Biochemist: Which surface of the target does the binder cover?

Structural biologist: The target is a MazF family transcriptional regulator from Actinomycetes. The 80-residue minibinder lies along an exposed strand and spreads onto the neighbouring loops. All structures and binding effects here are inferred by computation, not observed.

Biochemist: These are the starting sequences.

Target: MRRGEVWWADFGERRPVVLLSEGANAEFRAMQIVDPVTIDITDFGLEVTVGAAEGLPLEGVVRVAFPRPGFTPCTWLATVTEQDVIERAGVLSGAKLSEIEEALRLGGIATEPEFQRRSR

Binder: QIFEIGGLLVILEKQKNGLIIPSIKPANEENTTPEQFKKYTEENKDEIIEVFKKHGVDVEIFIYDDGAVQLIAELRPKRR

In silico complex, binder last:
């Protein structure tokens, strides 16, 4: 398991995640790949499309919700280990991974587990 | 499903893959200022988190001084 890989993992159901961290302490920070929202979220966040163009057997987005007053969608995160994953769905390009990382930076979301984070 | 809590609508939307997507918005969008939205969220934070938790979603709610709110949902692997 490496940063930038897409894996199917067991959350009670088989769900796809993008690995975002290098696996410190045998744990990987990840984002859930979900369906896009049906509204215009330009002022509420960013959705980064991942799918067949990346060689994946799936279509979806990773979504970063910005801090906003009013309508507040969510950002989906997970922490996974090797025992949690089922099979690899693919590997994102460096460009696509950088797009996701920029979205996270704009949303103020850390990709590595840390104590005493400001979001505490 | 939609729950009204203290001036907020707490929304749980099930996607076709079974994932439950949480969101929050003011119940009265036309008459809710950012300061009121912050106040409502602060006052009801624990109840809102409990609603999400009862539906299998661990959510952290971050409330900022300017009235911004951010939801971060954590999906936990099975058997953890």

Each design mutates the parent, the best binder so far. What do P22M and E74R do?

Structural biologist: Both sit in binder strands. P22 rests against the target's C74 and W76, while E74 forms a salt bridge with its R29. Predicted affinity is about the same, so the parent stays. M22 adds a backbone hydrogen bond to target C74, which may offset R74 losing the salt bridge.

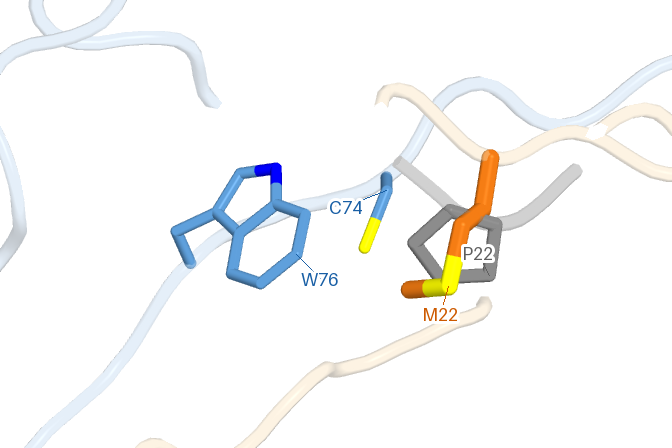
P22M beside target C74 and W76, with the old side chain gray, the new one orange and target residues blue. These views use one predicted model apiece and draw its polar contacts as dashes; some don't hold up in repeat predictions, and the text doesn't count them.

Biochemist: And G18D with F37I?

Structural biologist: Loop residue G18 grazes the target's R15, and F37, in the first helix, covers its P69 and G70. The modelled interaction hardly changes. D18 finds no lasting partner and I37 reaches only P69, so a smaller hydrophobic side chain seems tolerable there.

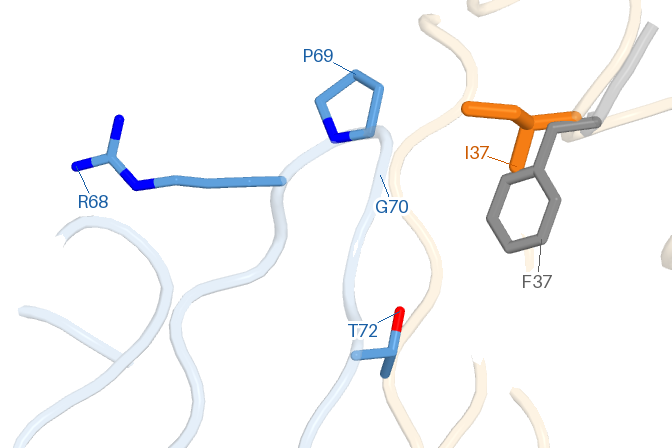
F37I with target R68, P69, G70 and T72.

Biochemist: What about F62A and K78I?

Structural biologist: Strand residue F62 only brushes the target's tail. K78, in the binder's terminal loop, bonds backbone to backbone with target D10 and lies against F11 and G12. Predicted affinity holds level. A62 has no steady contact, while I78 keeps the backbone bond, which needs no positive charge.

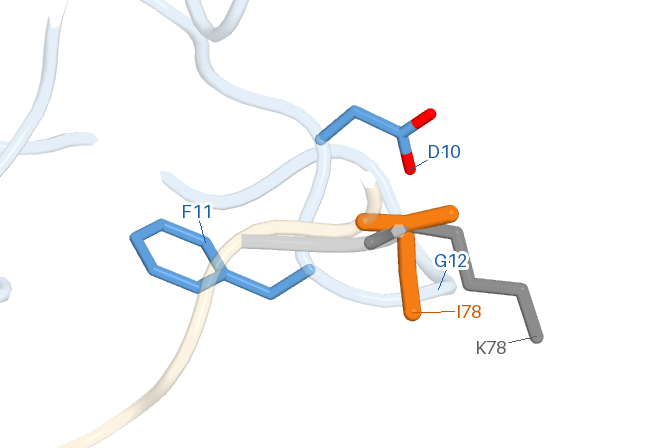
K78I with target D10, F11 and G12.

Biochemist: How do the loop mutations L19P and R79N fare?

Structural biologist: L19 touches the target's R15, V34 and W76; R79 has no regular partner. The modelled interaction gets stronger, and this becomes the parent. P19 contacts target R15, Q32 and W76, N79 stays free, and binder R80 gains a hydrogen bond to the backbone of target T79. Proline may stiffen the loop, but either mutation could be responsible.

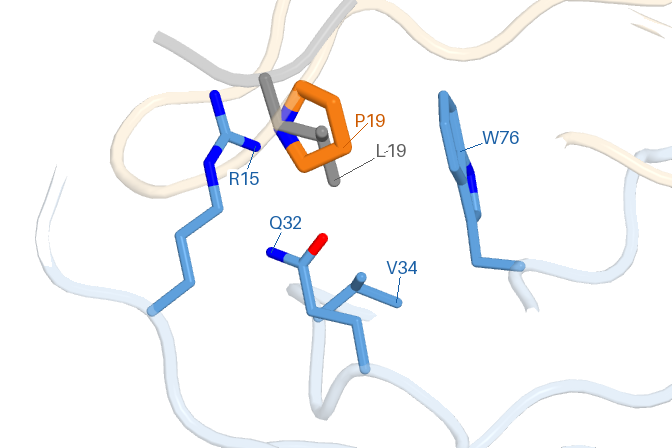
L19P with target R15, Q32, V34 and W76.

Biochemist: Suppose we combine F37W with the reversal N79R.

Structural biologist: F37 lies over the target's P69 and G70, and N79 has no stable contact. Predicted affinity is lower. W37 extends to target T72 and R79 skims D84, but binder R80 loses its bond to target T79 and its salt bridge with D84. Adjacent arginines may interfere with each other, though the tryptophan's effect isn't separable.

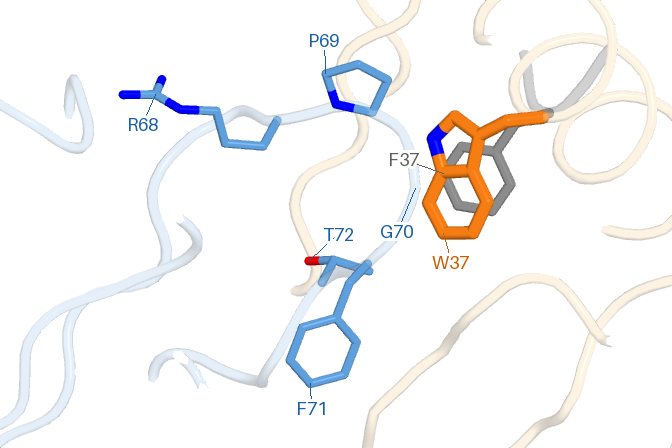
F37W with the target stretch from R68 to T72.

Biochemist: What happens with A68E and V69W?

Structural biologist: In the binder's fifth strand, A68 nestles against target P67 and R68, and V69 makes backbone bonds to R68 and T72. The modelled interaction gets weaker, with no reliable pose, so the new contacts are unknown. Two larger side chains may crowd this close approach.

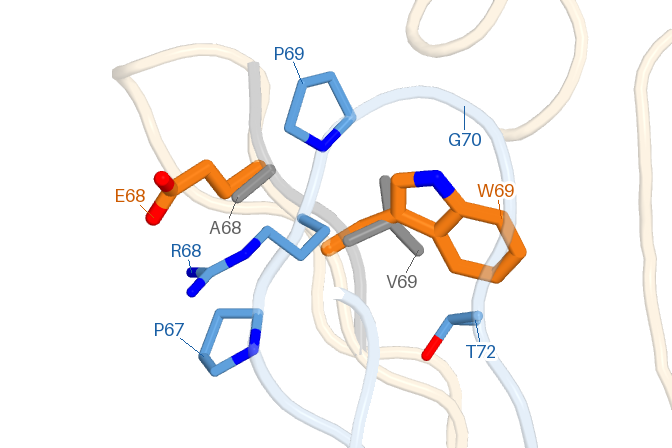
V69W and A68E with target P67, R68, P69, G70 and T72.

Biochemist: And K16N with I24H?

Structural biologist: Loop residue K16 just reaches the target's D35, while I24, in the third strand, pairs with the backbone of its T72. Predicted affinity comes out lower. N16 bonds to D35 through its backbone and H24 adds bonds to T72, though binder V69 loses its own. Burying a polar histidine might cost more than those bonds return.

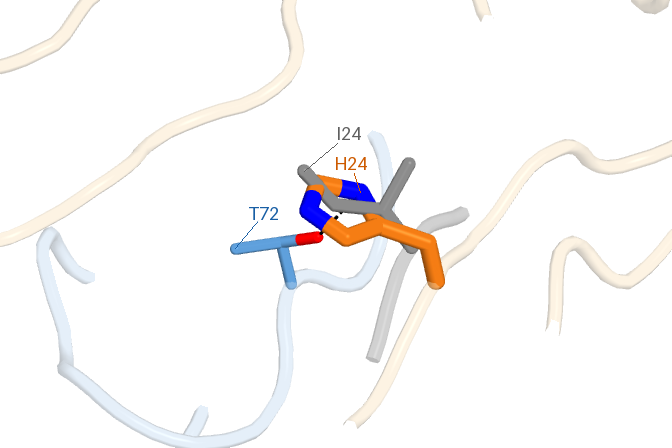
I24H with target T72.

Biochemist: What does I21D do alongside F37W?

Structural biologist: In this parent, strand residue I21 leans on the target's V37 and R63, and F37 on its P69 and G70. The modelled interaction gets much stronger, and both mutations are carried forward. D21 forms a salt bridge with R63 and a hydrogen bond with target W76, while W37 covers the same pair as before. A carboxylate beside an arginine and an indole NH is the likelier explanation, though it is never tested alone.

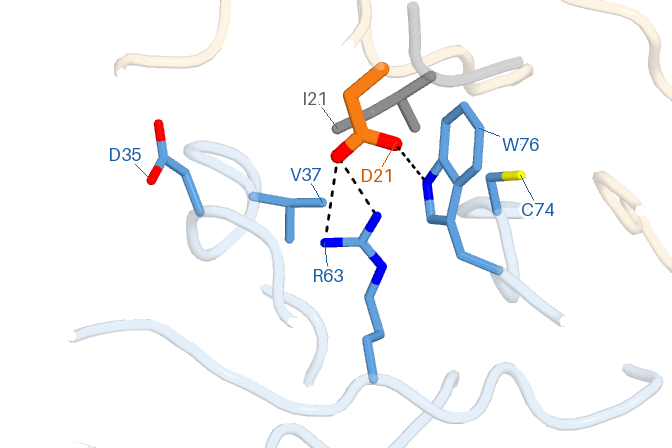
I21D with target D35, V37, R63, C74 and W76.

Biochemist: How about I24L and R80Y?

Structural biologist: I24 pairs with target T72, and the terminal R80 holds the target's T79 backbone and D84. Predicted affinity is lower. L24 keeps the pairing, but Y80 has no lasting contact. The lost salt bridge is a plausible cause, since tyrosine offers no charge to the aspartate.

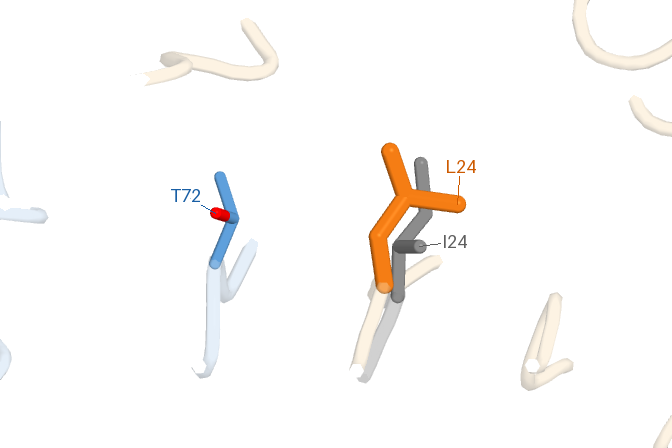
I24L with target T72.

Biochemist: What of Q15H with L71N?

Structural biologist: Loop residue Q15 touches target V34 and bonds to the backbone of D35. L71, in the fifth strand, lies against target T72 and C74 and pairs with T75. Here the modelled interaction weakens. H15 loses its hydrogen bond, and although N71 keeps its neighbours, binder P22 loses a backbone bond to C74. Asparagine may suit that sheltered spot poorly.

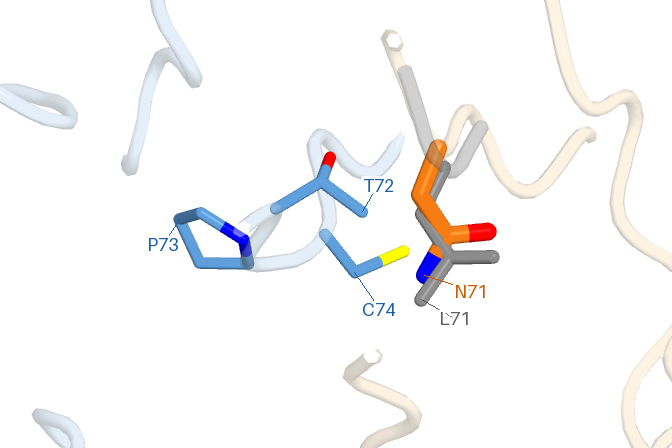
L71N with target T72, P73 and C74.

Biochemist: And pairing A68E with R80Y?

Structural biologist: A68 sits against the target's P67 and R68, and R80 holds its T79 and D84. Predicted affinity ends up lower. E68 gains a salt bridge with target R120, but Y80 again has no steady partner. A bridge to a probably mobile tail may be worth little. Both mutations have appeared in other designs with lower predicted affinity, so either could be to blame.

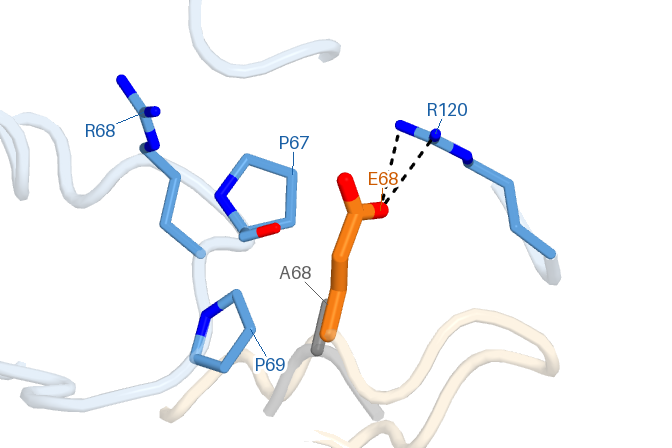
A68E with target P67, R68, P69 and R120.

Biochemist: What follows from I20P and P26M?

Structural biologist: Loop residue I20 grazes target W76, and P26, in the third strand, touches target G70. Predicted affinity is higher, making this the parent. P20 still only skims W76, but M26 has the backbone NH that proline lacks and bonds to G70. Binder E13 also gains a bond to target T38, and binder K16 a salt bridge with D35. Longer strand pairing and a stiffer loop may both contribute.

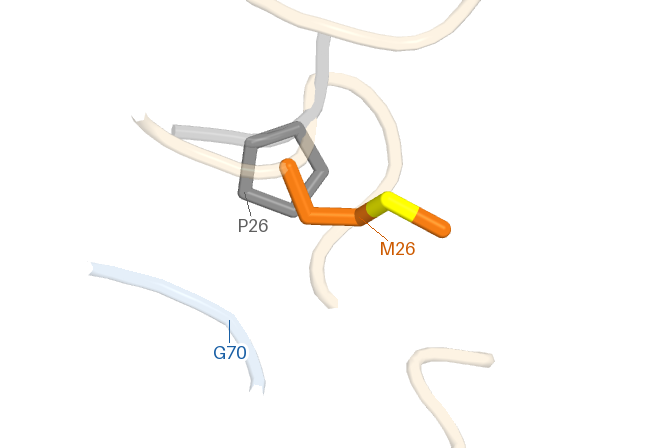
P26M with target G70.

Biochemist: What about P22R and T33F?

Structural biologist: P22 bonds to the backbone of target C74 and fits against W76; loop residue T33 scarcely meets target P69. The modelled interaction gets much weaker, and the binder shifts. R22 now contacts target D40 and F44, F33 meets F71, and binder E13 leaves T38. A long, charged side chain may not fit proline's place, though F33 could also drive the move.

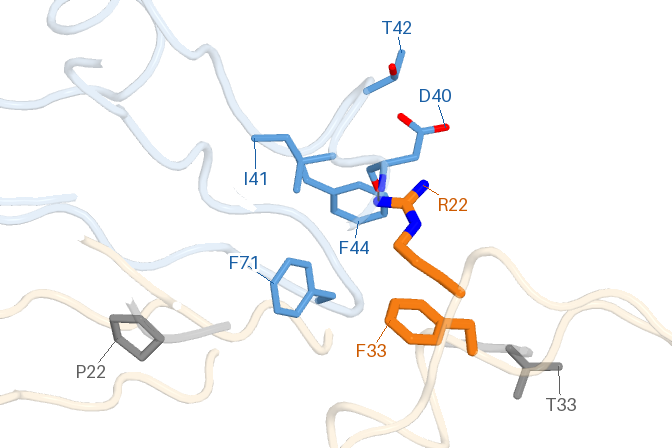
P22R and T33F, with the old binder laid onto the new pose, near target D40, F44 and F71.

Biochemist: And M26H with W37Y?

Structural biologist: M26 pairs with target G70, while W37 spans the target from P69 to T72. There is no real change in predicted affinity, and the parent stays. H26 preserves the backbone bond, suggesting that its side chain matters less. Y37 still covers P69 and G70 and adds hydrogen bonds to T72.

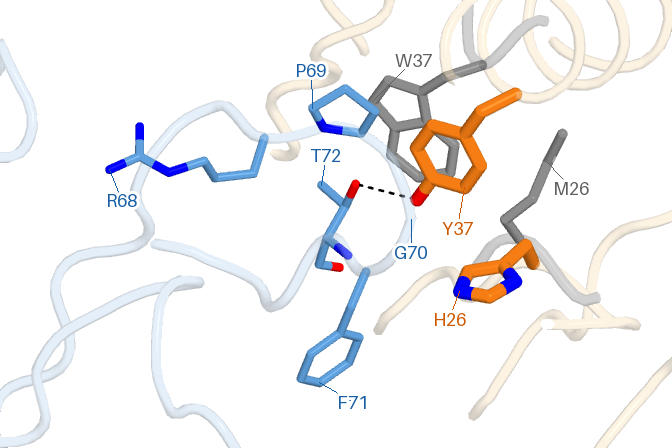
W37Y and M26H with the target stretch from R68 to T72.

Biochemist: How do P22A and K78R compare?

Structural biologist: P22 contacts the target's C74 and W76, and K78 its D10 and G12. The modelled interaction is essentially unchanged. A22 gives up the side-chain packing but retains the backbone bond. R78 adds a salt bridge with D10, which may compensate or may be too exposed to count.

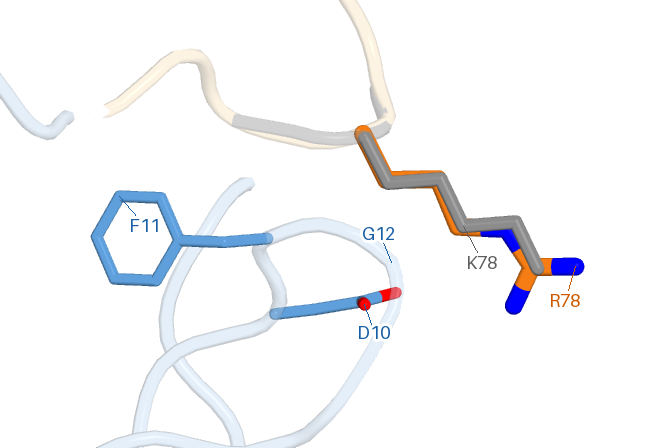
K78R with target D10, F11 and G12.

Biochemist: What do D21N and L71M do?

Structural biologist: D21 engages the target's R63 and W76, while L71 touches its C74 and pairs with T75. Predicted affinity stays about level. N21 hydrogen-bonds to R63, W76 and the backbone of target D35, so a neutral polar group can apparently replace the charge. M71 remains hydrophobic and keeps the pairing.

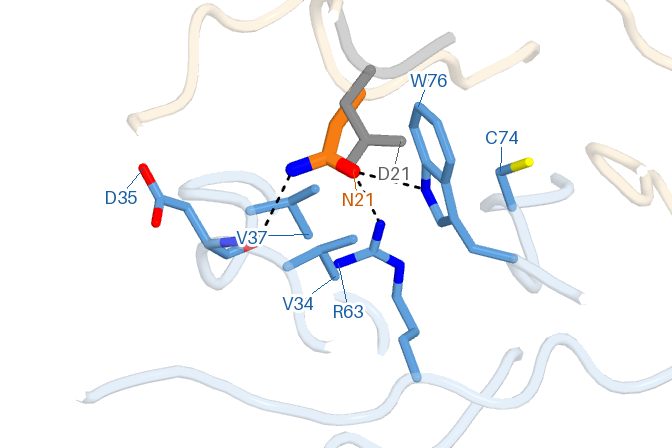
D21N with target V34, D35, V37, R63, C74 and W76.

Biochemist: And P22F together with L75I?

Structural biologist: P22 lies against target C74 and W76. Loop residue L75 sits among the target's F11, Q32, W76 and A78 and bonds to the backbone of L77. Predicted affinity is far lower. F22 keeps its backbone bond but loses the packing, and I75 retains all its partners. The contacts don't explain so large a drop, since alanine loses that packing too. A rigid ring or a branched isoleucine may fit badly.

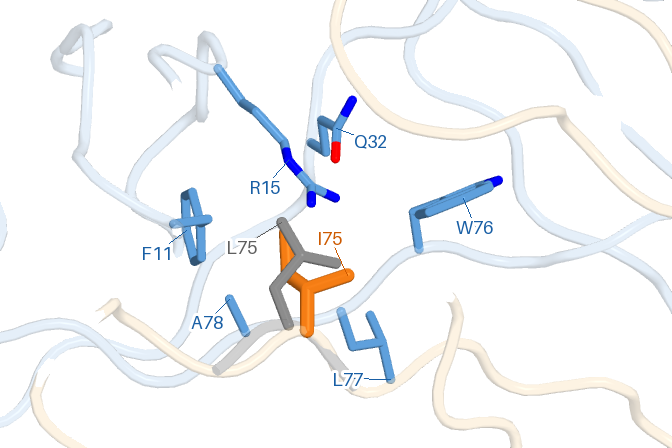
L75I with target F11, R15, Q32, W76, L77 and A78.

Biochemist: What about R76K and P77Q?

Structural biologist: In the terminal loop, R76 brushes target F11, and P77 rests on F11 and D84. The modelled interaction is much the same. K76 reaches target T79 and Q77 bonds to the backbone of D10, while binder E74 loses its bridge to R29. Gains and losses may cancel.

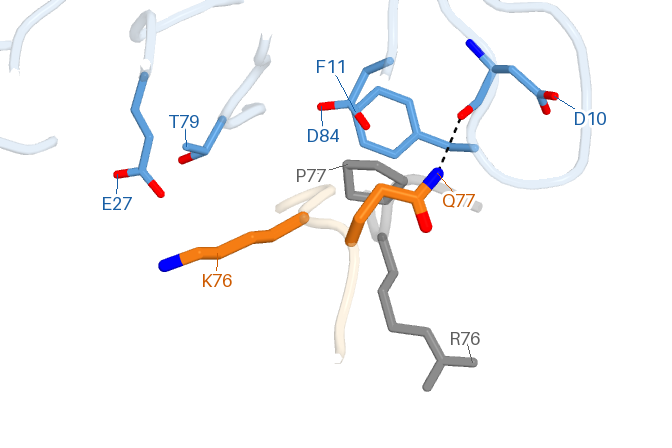
P77Q and R76K with target D10, F11, E27, T79 and D84.

Biochemist: Which design is best overall?

Structural biologist: The one carrying L19P, I20P, I21D, P26M, F37W and R79N. Its predicted affinity is far higher than the starting binder's, and its interface is modelled with confidence.

Final binder: QIFEIGGLLVILEKQKNGPPDPSIKMANEENTTPEQWKKYTEENKDEIIEVFKKHGVDVEIFIYDDGAVQLIAELRPKNR

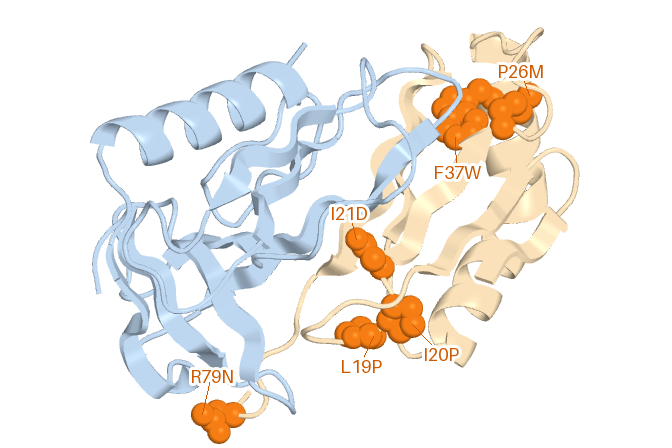
The final complex, target pale blue and binder pale orange, with side chains that differ from the start as orange spheres.

Biochemist: So what does this target want from a binder?

Structural biologist: The predictions favor backbone pairing along the target from G70 to L77, through binder positions 22, 24, 26, 71, 73 and 75, with a free backbone NH at 26. They favor aspartate or asparagine at 21, facing target R63 and W76, and arginine at 80, facing D84. Hydrophobic residues suit 24, 71 and 75, prolines suit 19 and 20, and tryptophan or tyrosine suits 37, over target P69 and G70. Position 22 accepts proline, alanine or methionine, and 78 is permissive.

Because the mutations come in pairs, the warnings are tentative. The predictions argue against arginine or phenylalanine at 22, isoleucine at 75, extra bulk at 68 and 69, polar replacements at 24 and 71, arginine at 79 and tyrosine at 80.